The target was the hydrogenase maturation peptidase HycI from an unclassified Candidatus Omnitrophota bacterium.

Target sequence: MNDGLKDDIRNKLKGIVAVIGVGNIMRGDDGCGPKLIESLKKKRPKANLFDCGTVPENYIFPILTTSCDTVILVDAADFGMKPGSVKVFSLNEVSGAGISTHNFSLRLFTDLLMTGKDNLNIFVVSIQPKTVRLGESLSEEVRSSLDALTDIFAESLA

Starting minibinder sequence: MIELDFDDDVSPEDQAAFYAFLDSLARKGQTFSGLSREEREYLRRKFGMPLTDELVDAVIRSR

Here is the predicted structure of the unmutated complex.
């Protein structure tokens, strides 16, 4: 994890932050979002934390009823890099590139949040998975990146 | 003020959240019928009522 990524994340944190973990902990590296929320909770950051699992749409209205200016969604996504690579996407980049490893509910999720809030900033932080097989734990590459991200969020949201 | 007839299992908190969402649409000059089909279907499922576009848009205009 390099200083450029840390600065990129820090520069996106405006106002009250919600951090959203999306993915399936039963499927290897696809569990990285929820696992990040689990690790970050232990740091007691100044942010609202949502472990949405595989049903982020169930959390749309819970999020809308909290005060937040910035939503950061963390998931696994195939963006064509080495396993454990981390990339920050703006909402336009996600929509235009078709990057999601999840169904189109991510678009529903983000569209409804943008509709229901004024001046909301939404960013996606994706980790490139090595494998998403049922029953596997996180790969070494993804776990290393997850730990680094946890530290970045904990420092930035202290 | 036009009131929506929510399903019995929709809590007062969820009803209030939906009205706040409609207030956001109104502030932005948007309509329920202007949302995507997927968004409208989600909202109808979550709030358990036959939310016709006309009824919801009338509610928005009344706010």
């Amino acid at each position: 994890m390099n200083d450029g990524l840390k600065d990129d994340i820090r520069n996106k944190l405006k106002g009250i932050v919600a951090v959203i973990g999306v993915g399936n902990i039963m499927r290897g590296d696809d569990g990285c979002g929820p696992k990040l929320i689990e690790s970050l909770k232990k740091k007691r950051p100044k942010a609202n934390l949502f472990d949405c699992g595989t049903v982020p749409e169930n959390y749309i209205f819970p999020i809308l009823t909290t005060s937040c200016d910035t939503v950061i969604l963390v998931d696994a996504a195939d963006f064509g890099m080495k396993p454990g690579s981390v990339k920050v996407f703006s909402l336009n980049e996600v929509s235009g590139a078709g990057i999601s490893t999840h169904n189109f509910s991510l678009r529903l999720f983000t569209d409804l949040l943008m509709t229901g809030k004024d001046n909301l900033n939404i960013f996606v932080v994706s980790i490139q998975p090595k494998t998403v097989r049922l029953g596997e734990s996180l790969s070494e590459e993804v776990r290393s990146s997850l730990d680094a991200l946890t530290d970045i969020f904990a420092e930035s949201l202290a | 003020m036009i009131e929506l007839d929510f399903d019995d299992d929709v809590s007062p908190e969820d009803q209030a959240a939906f009205y706040a969402f409609l207030d956001s649409l109104a502030r932005k000059g948007q309509t329920f019928s202007g949302l995507s089909r997927e968004e409208r279907e989600y909202l109808r499922r979550k709030f358990g009522m036959p939310l016709t576009d006309e009824l919801v848009d009338a509610v928005i205009r009344s706010r």

All structures and effects on binding described here were computed rather than measured.

## Step 1: E39A and Y42F

Both substitutions lay in the binder's second helix. E39 had rested on target L108 and L112, near the like charge of D111. Y42 had hydrogen-bonded to the target's E57 backbone and packed against E57, I60, F61, L108 and L112.

The variant was predicted to bind better and became the baseline. A39 only grazed the leucines, while F42 lost the hydrogen bond and the F61 contact but kept its other packing. Relief of charge repulsion, or a less polar ring on a hydrophobic surface, may have outweighed those losses.

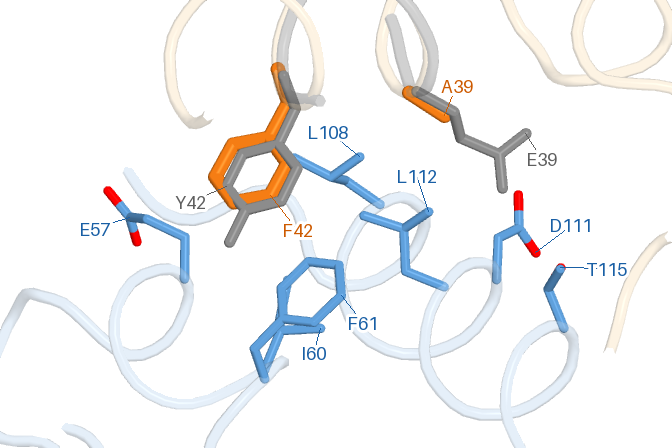
Y42F and E39A near target E57, I60, F61, L108, D111 and L112, with old side chains gray, new ones orange and target residues blue. In every panel, a dashed line is a polar contact in that particular model; only those that persist from model to model count as bonds in the text.

## Step 2: F21Y and K46R

F21, in the binder's first helix, had packed against target F61, L64, L112, T115 and G116. K46, in the second, had leaned on F61.

Predicted affinity was compromised, and the baseline stood. Y21 kept the packing and added a hydrogen bond to T115, while R46 scarcely reached F61. The new bond may not have repaid the cost of placing a hydroxyl in nonpolar surroundings, though R46 could also have been responsible.

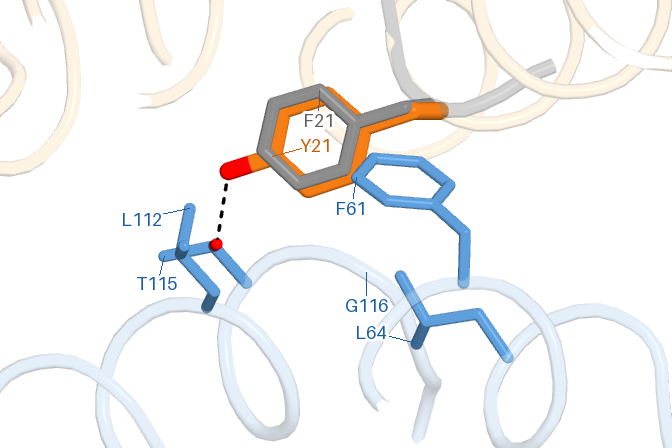
F21Y with target F61, L64, L112, T115 and G116.

## Step 3: K28E and E38V

The binder's K28, in the first helix, had hydrogen-bonded to the backbone of target M114, T115 and K117 and formed a salt bridge with D118. E38, in the second, had hydrogen-bonded to target S105 and packed on L108.

Per the model, the pair probably impaired recognition severely, and it was discarded. No reliable complex emerged. Lysine can donate hydrogen bonds to the carbonyls exposed where a helix ends; glutamate cannot, and would probably repel D118 as well. Valine, too, could not have bonded to S105.

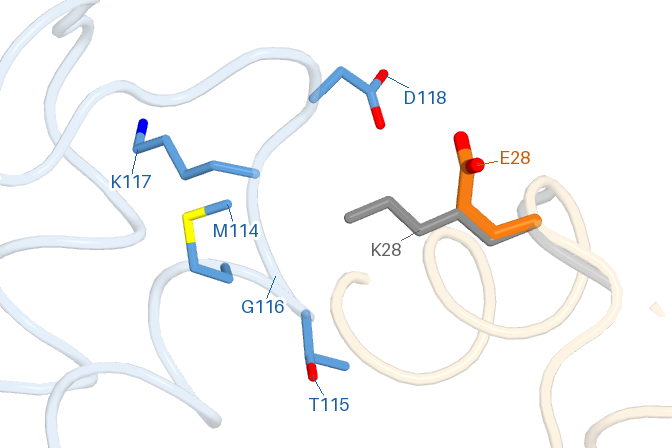
K28E, laid onto the earlier design's pose, beside target residues M114 to D118.

## Step 4: K28E and F47Y

The same charge reversal at K28 was combined with a substitution at F47, which had packed against target F61 from the binder's second helix.

In this variant, the modelled interaction was greatly weakened, so the baseline remained. Again the binder could not be placed with confidence. K28E, common to both steps, was the likelier cause, and the effect of the tyrosine could not be separated.

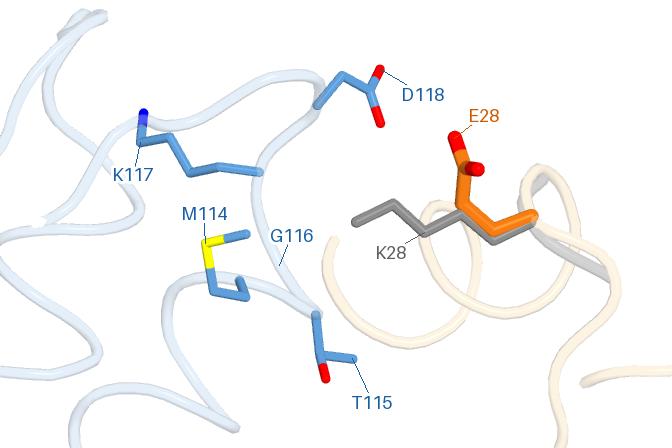
K28E superimposed on the earlier pose, with target M114, T115, G116, K117 and D118.

## Step 5: L25M and K46Q

L25, in the binder's first helix, had packed against target T115, and K46 had lain against F61.

Predicted binding went up, and both substitutions were carried forward. M25 still packed on T115, whereas Q46 made no lasting contact. Flexible methionine may have fitted better, or removing a charge beside F61 may have helped, but the contacts did not explain the gain.

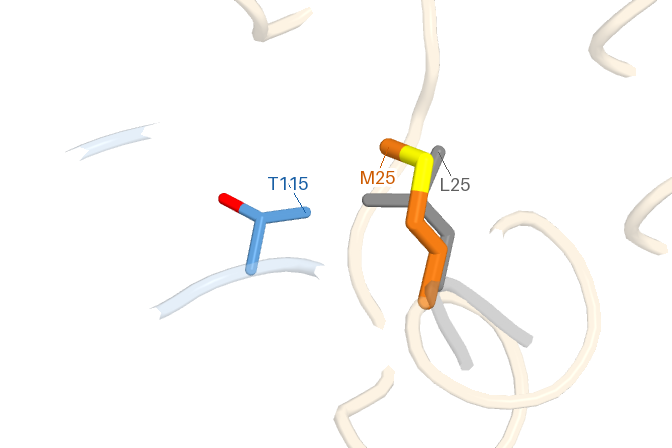
L25M next to target T115.

## Step 6: F21H and Q46I

The binder's F21 had occupied the patch formed by target F61, L64, L112, T115 and G116, while Q46 had stood clear of the target.

When these substitutions entered the baseline, predicted binding declined sharply, and they were dropped. No dependable pose was found. Because Q46 had no contact to lose, suspicion fell on histidine, whose smaller, polar ring probably suited the hydrophobic patch poorly.

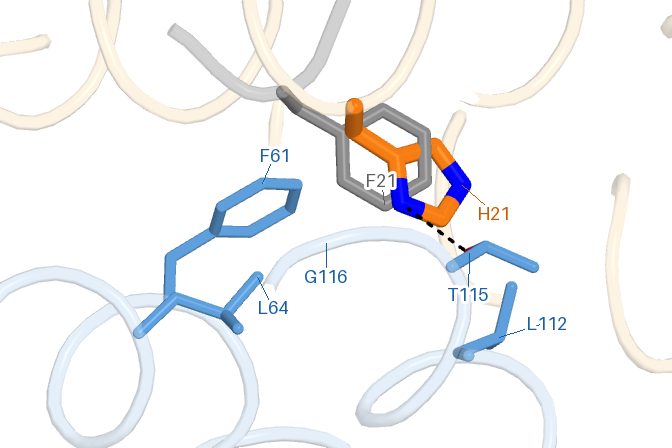
F21H with target F61, L64, L112, T115 and G116.

## Step 7: F18I and K28E

In the binder's first helix, F18 had only brushed target F61, while K28 had bonded to the backbone of M114, T115 and K117.

The variant was predicted to bind far worse and was set aside. Its position on the target was uncertain. The same result with yet another partner substitution strengthened the inference that those backbone bonds mattered.

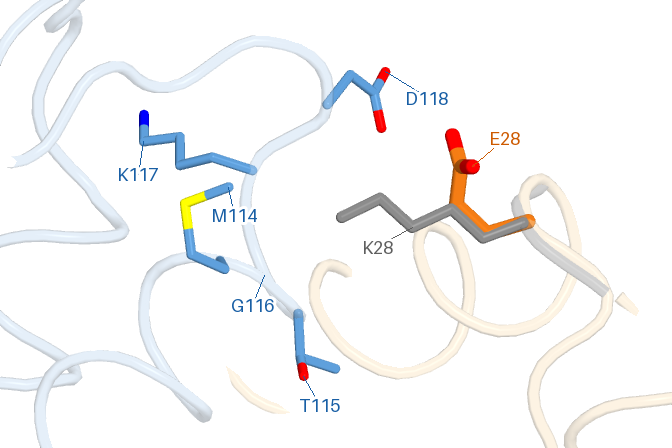
K28E placed on the earlier pose near target residues M114 to D118.

## Step 8: S24N and A39V

The binder's S24, in the first helix, had packed on target G116 and hydrogen-bonded to D118 and the T115 backbone. A39 had touched L112.

Computed affinity was compromised, leaving the baseline in place. N24 kept the backbone bond and the G116 contact and reached K117, but lost the bond to D118. V39 packed on both L108 and L112. That lost bond, or crowding by larger side chains, may have offset the extra packing.

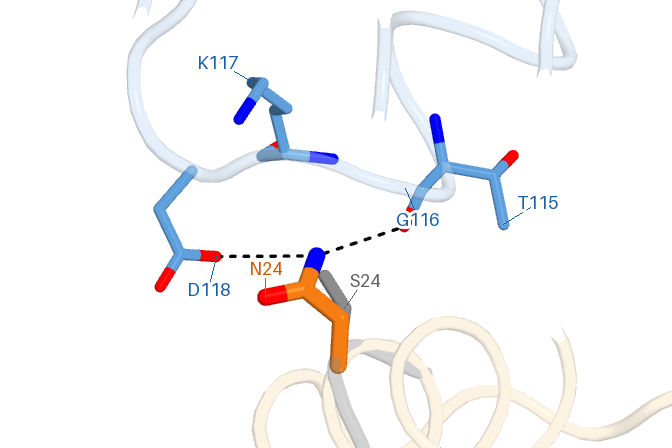
S24N beside target T115, G116, K117 and D118.

## Step 9: D5P, A20Q, R37E and S62E

The binder's D5 lay in a loop, and A20, R37 and S62 in its first, second and third helices, respectively. None had steadily touched the target.

Per the model, the set probably enhanced recognition, and it became the baseline. The new residues made no steady contacts either, so the interface offered no explanation. A stiffer loop or altered surface charge may have helped, but no single substitution could be credited.

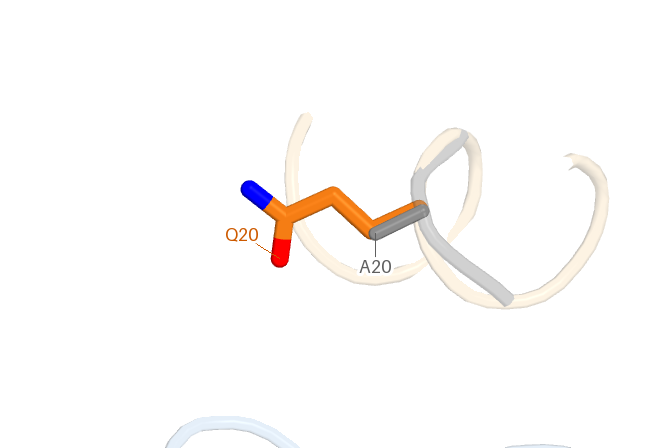
A20Q, with no target residue close enough to be drawn.

## Step 10: V59A and I60V

These substitutions shortened neighbouring side chains in the binder's third helix, neither of which had engaged the target.

In this variant, the predicted interaction was roughly preserved, and the baseline was retained. A59 and V60 also stayed off the interface, which probably explained the tolerance.

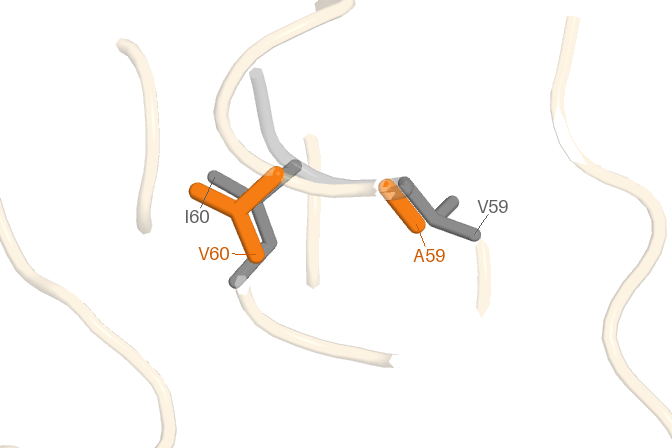
The binder's V59A and I60V, with no target residue near enough to show.

## Step 11: A17L, R27M, K28E and E38P

The binder's A17, in the first helix, had grazed target F61 and T65. R27 had formed a salt bridge with D118, K28 had bonded to the nearby target backbone, and E38 had contacted S105 and L108.

Predicted binding went down steeply, and the set was rejected. No credible complex was obtained. The variant removed both positive charges near D118 and put proline into a helix, though earlier steps suggested that K28E might have sufficed.

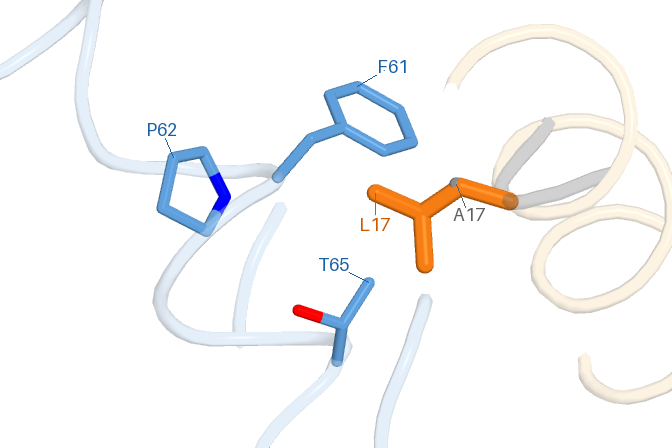
A17L, laid onto the earlier pose, near target F61, P62 and T65.

## Step 12: L35I and F42M

L35, in a binder loop, had lightly touched target T115. F42 had packed against target E57, I60, L108 and L112.

With this pair in the baseline, modelled binding declined sharply, so neither was kept. I35 made no steady contact, and M42 lost L108 while retaining the rest. A flexible chain probably covered this surface less well than a flat ring, although isoleucine could also have disturbed the loop.

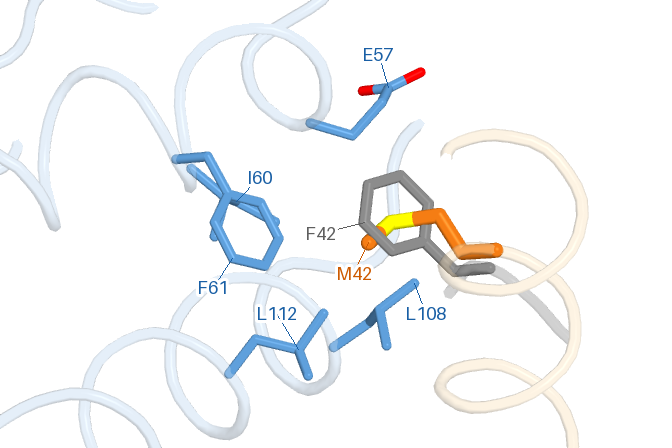
F42M with target E57, I60, F61, L108 and L112.

## Step 13: F21N, K28N, Q30E and F47V

The binder's F21 and F47 had both packed on target F61, with F21 covering the surrounding patch too. K28 had bonded to the backbone of M114, T115 and K117, and Q30, in a loop, had skimmed T115.

The variant was predicted to bind far worse and was not pursued. It had no trustworthy pose. Asparagine was probably too small and polar at position 21 and too short at 28, but blame could not be apportioned.

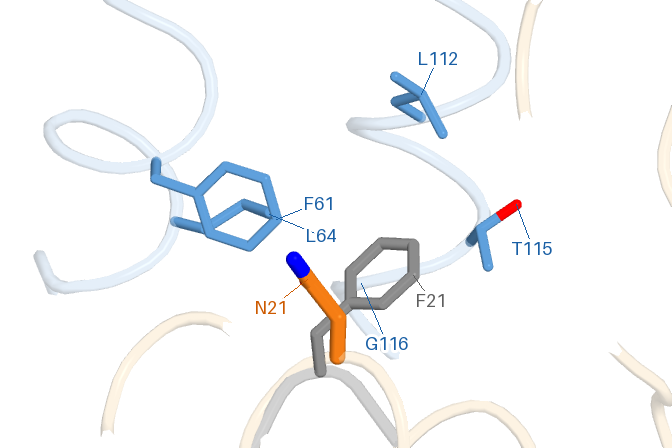
F21N overlaid on the earlier pose, with target F61, L64, L112, T115 and G116.

## Step 14: A17M and F42Y

The binder's A17 had made only slight contact with target F61 and T65. At position 42, where phenylalanine had packed on target E57, I60, L108 and L112, the original tyrosine returned.

Predicted affinity was compromised, and the baseline held. M17 packed on F61 and T65, and Y42 regained F61 and the bond to the E57 backbone. Added contacts thus brought no benefit. Together with the first step, this suggested a preference for phenylalanine, although neither comparison isolated it.

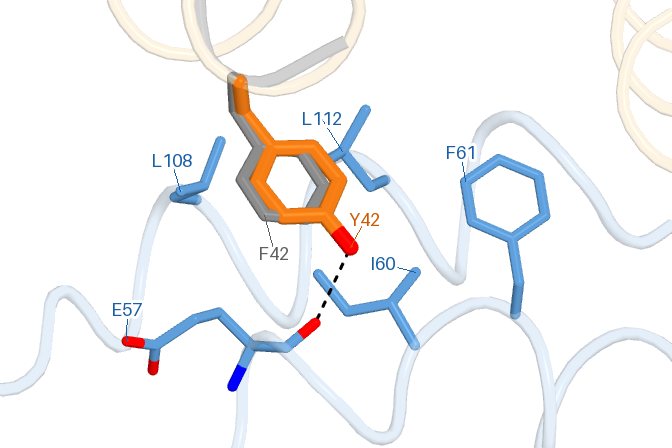
F42Y with target E57, I60, F61, L108 and L112.

## Step 15: A17L, F18I, R27E and F42W

The binder's A17 and F18 had sat at the fringe of target F61, R27 had paired with D118, and F42 had spanned the surface from E57 to L112.

Per the model, these substitutions probably impaired recognition greatly, and none was retained. L17 and I18 packed on F61, but the binder's L43 and F47 lost it. W42 gained F61 and a bond to the E57 backbone while losing L108. E27 faced the like charge of D118, which now paired with K28. Repulsion and rearranged packing were both plausible causes.

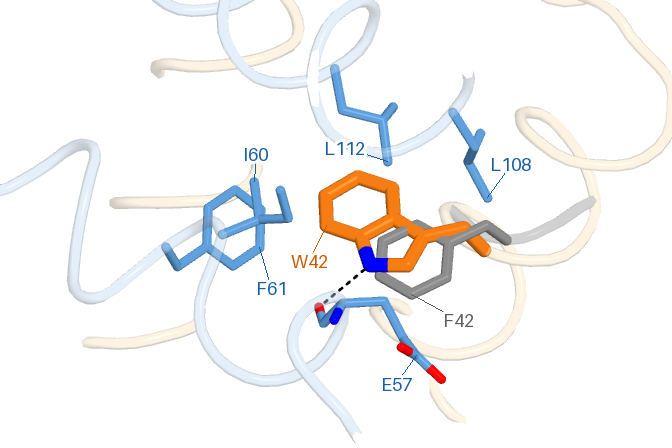
F42W with target E57, I60, F61, L108 and L112.

## Step 16: F21V and L43M

The binder's F21 had covered the patch between target F61 and G116, and L43, in the second helix, had packed on F61.

In this variant, the computed interaction was greatly weakened, and the baseline stayed. V21 kept F61 and G116 but lost L64, L112 and T115. M43 added L112, and the binder's Q20 and S24 formed new hydrogen bonds, with S24 giving up its bond to G116. These shifts apparently could not make up for the missing ring.

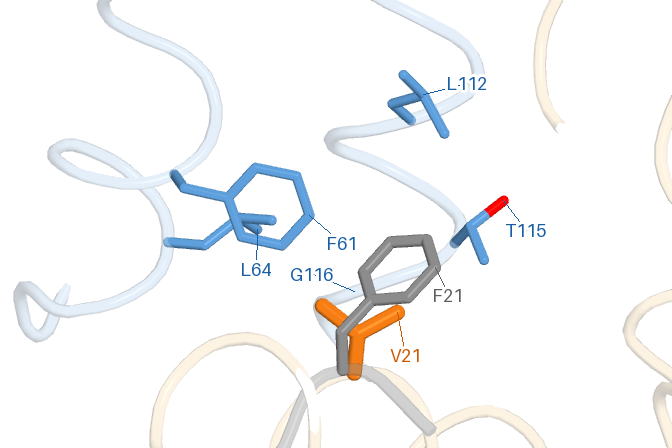
F21V with target F61, L64, L112, T115 and G116.

## Step 17: F21L and F47R

Both of these binder phenylalanines had packed against target F61, and F21 had also reached L64, L112, T115 and G116.

Predicted binding went down heavily, and the pair was discarded. L21 retained only T115, and R47 had no stable contact. Although the binder's A17 moved onto F61, losing both aromatic partners probably left that residue poorly covered.

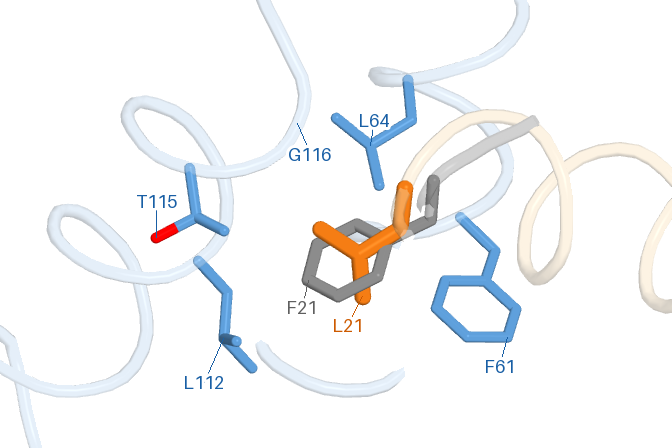
F21L with target F61, L64, L112, T115 and G116.

## Step 18: F18I and E38Y

The binder's F18 had brushed target F61, while E38 had hydrogen-bonded to S105 and rested on L108.

When the pair was introduced, predicted binding declined sharply, and the baseline was kept. I18 still only grazed F61. Y38 packed on target F104 and L108 but lost the S105 bond. That bond may have been worth more than the added packing, or F18 may have supported the binder's own fold.

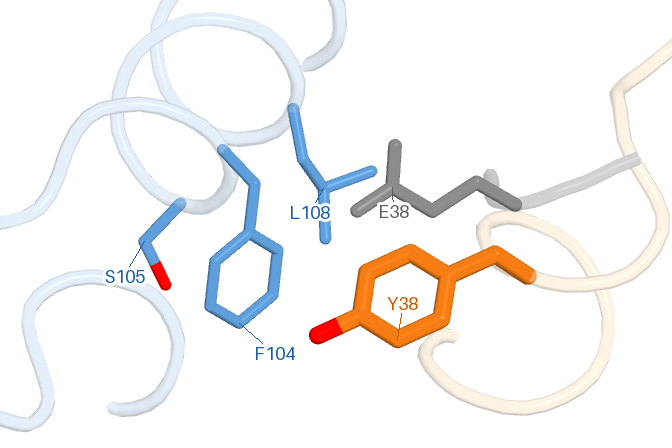
E38Y near target F104, S105 and L108.

## The final design

The best design was the baseline from step 9, carrying D5P, A20Q, L25M, R37E, E39A, Y42F, K46Q and S62E. It was predicted to bind far better than the start, with a confidently modelled interface.

Final sequence: MIELPFDDDVSPEDQAAFYQFLDSMARKGQTFSGLSEEAREFLRRQFGMPLTDELVDAVIRER

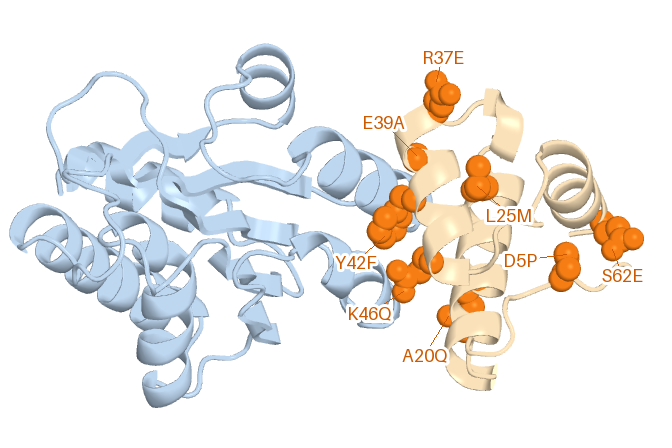
The final complex, with the target pale blue, the binder pale orange and side chains that differ from the start as orange spheres.

Most substitutions were tested in groups, so preferences at single positions remained inferences. The predictions favored hydrophobic cover for the target's I60, F61, L64, L108 and L112, supplied by binder F21, F42, L43 and F47, with M25 against T115. Phenylalanine was the preferred ring at 21 and 42, where every smaller, larger or more polar alternative belonged to a design with weaker predicted binding.

Around that core, the predictions favored K28 for the target backbone at M114, T115 and K117, a positive R27 for D118, a small S24 against G116 and a hydrogen-bonding E38 for S105. Neutral A39 and Q46 suited the margins. They disfavored acidic residues at 27 or 28, loss of the aromatic rings, and extra bulk at the rim, where more contact did not mean stronger predicted binding.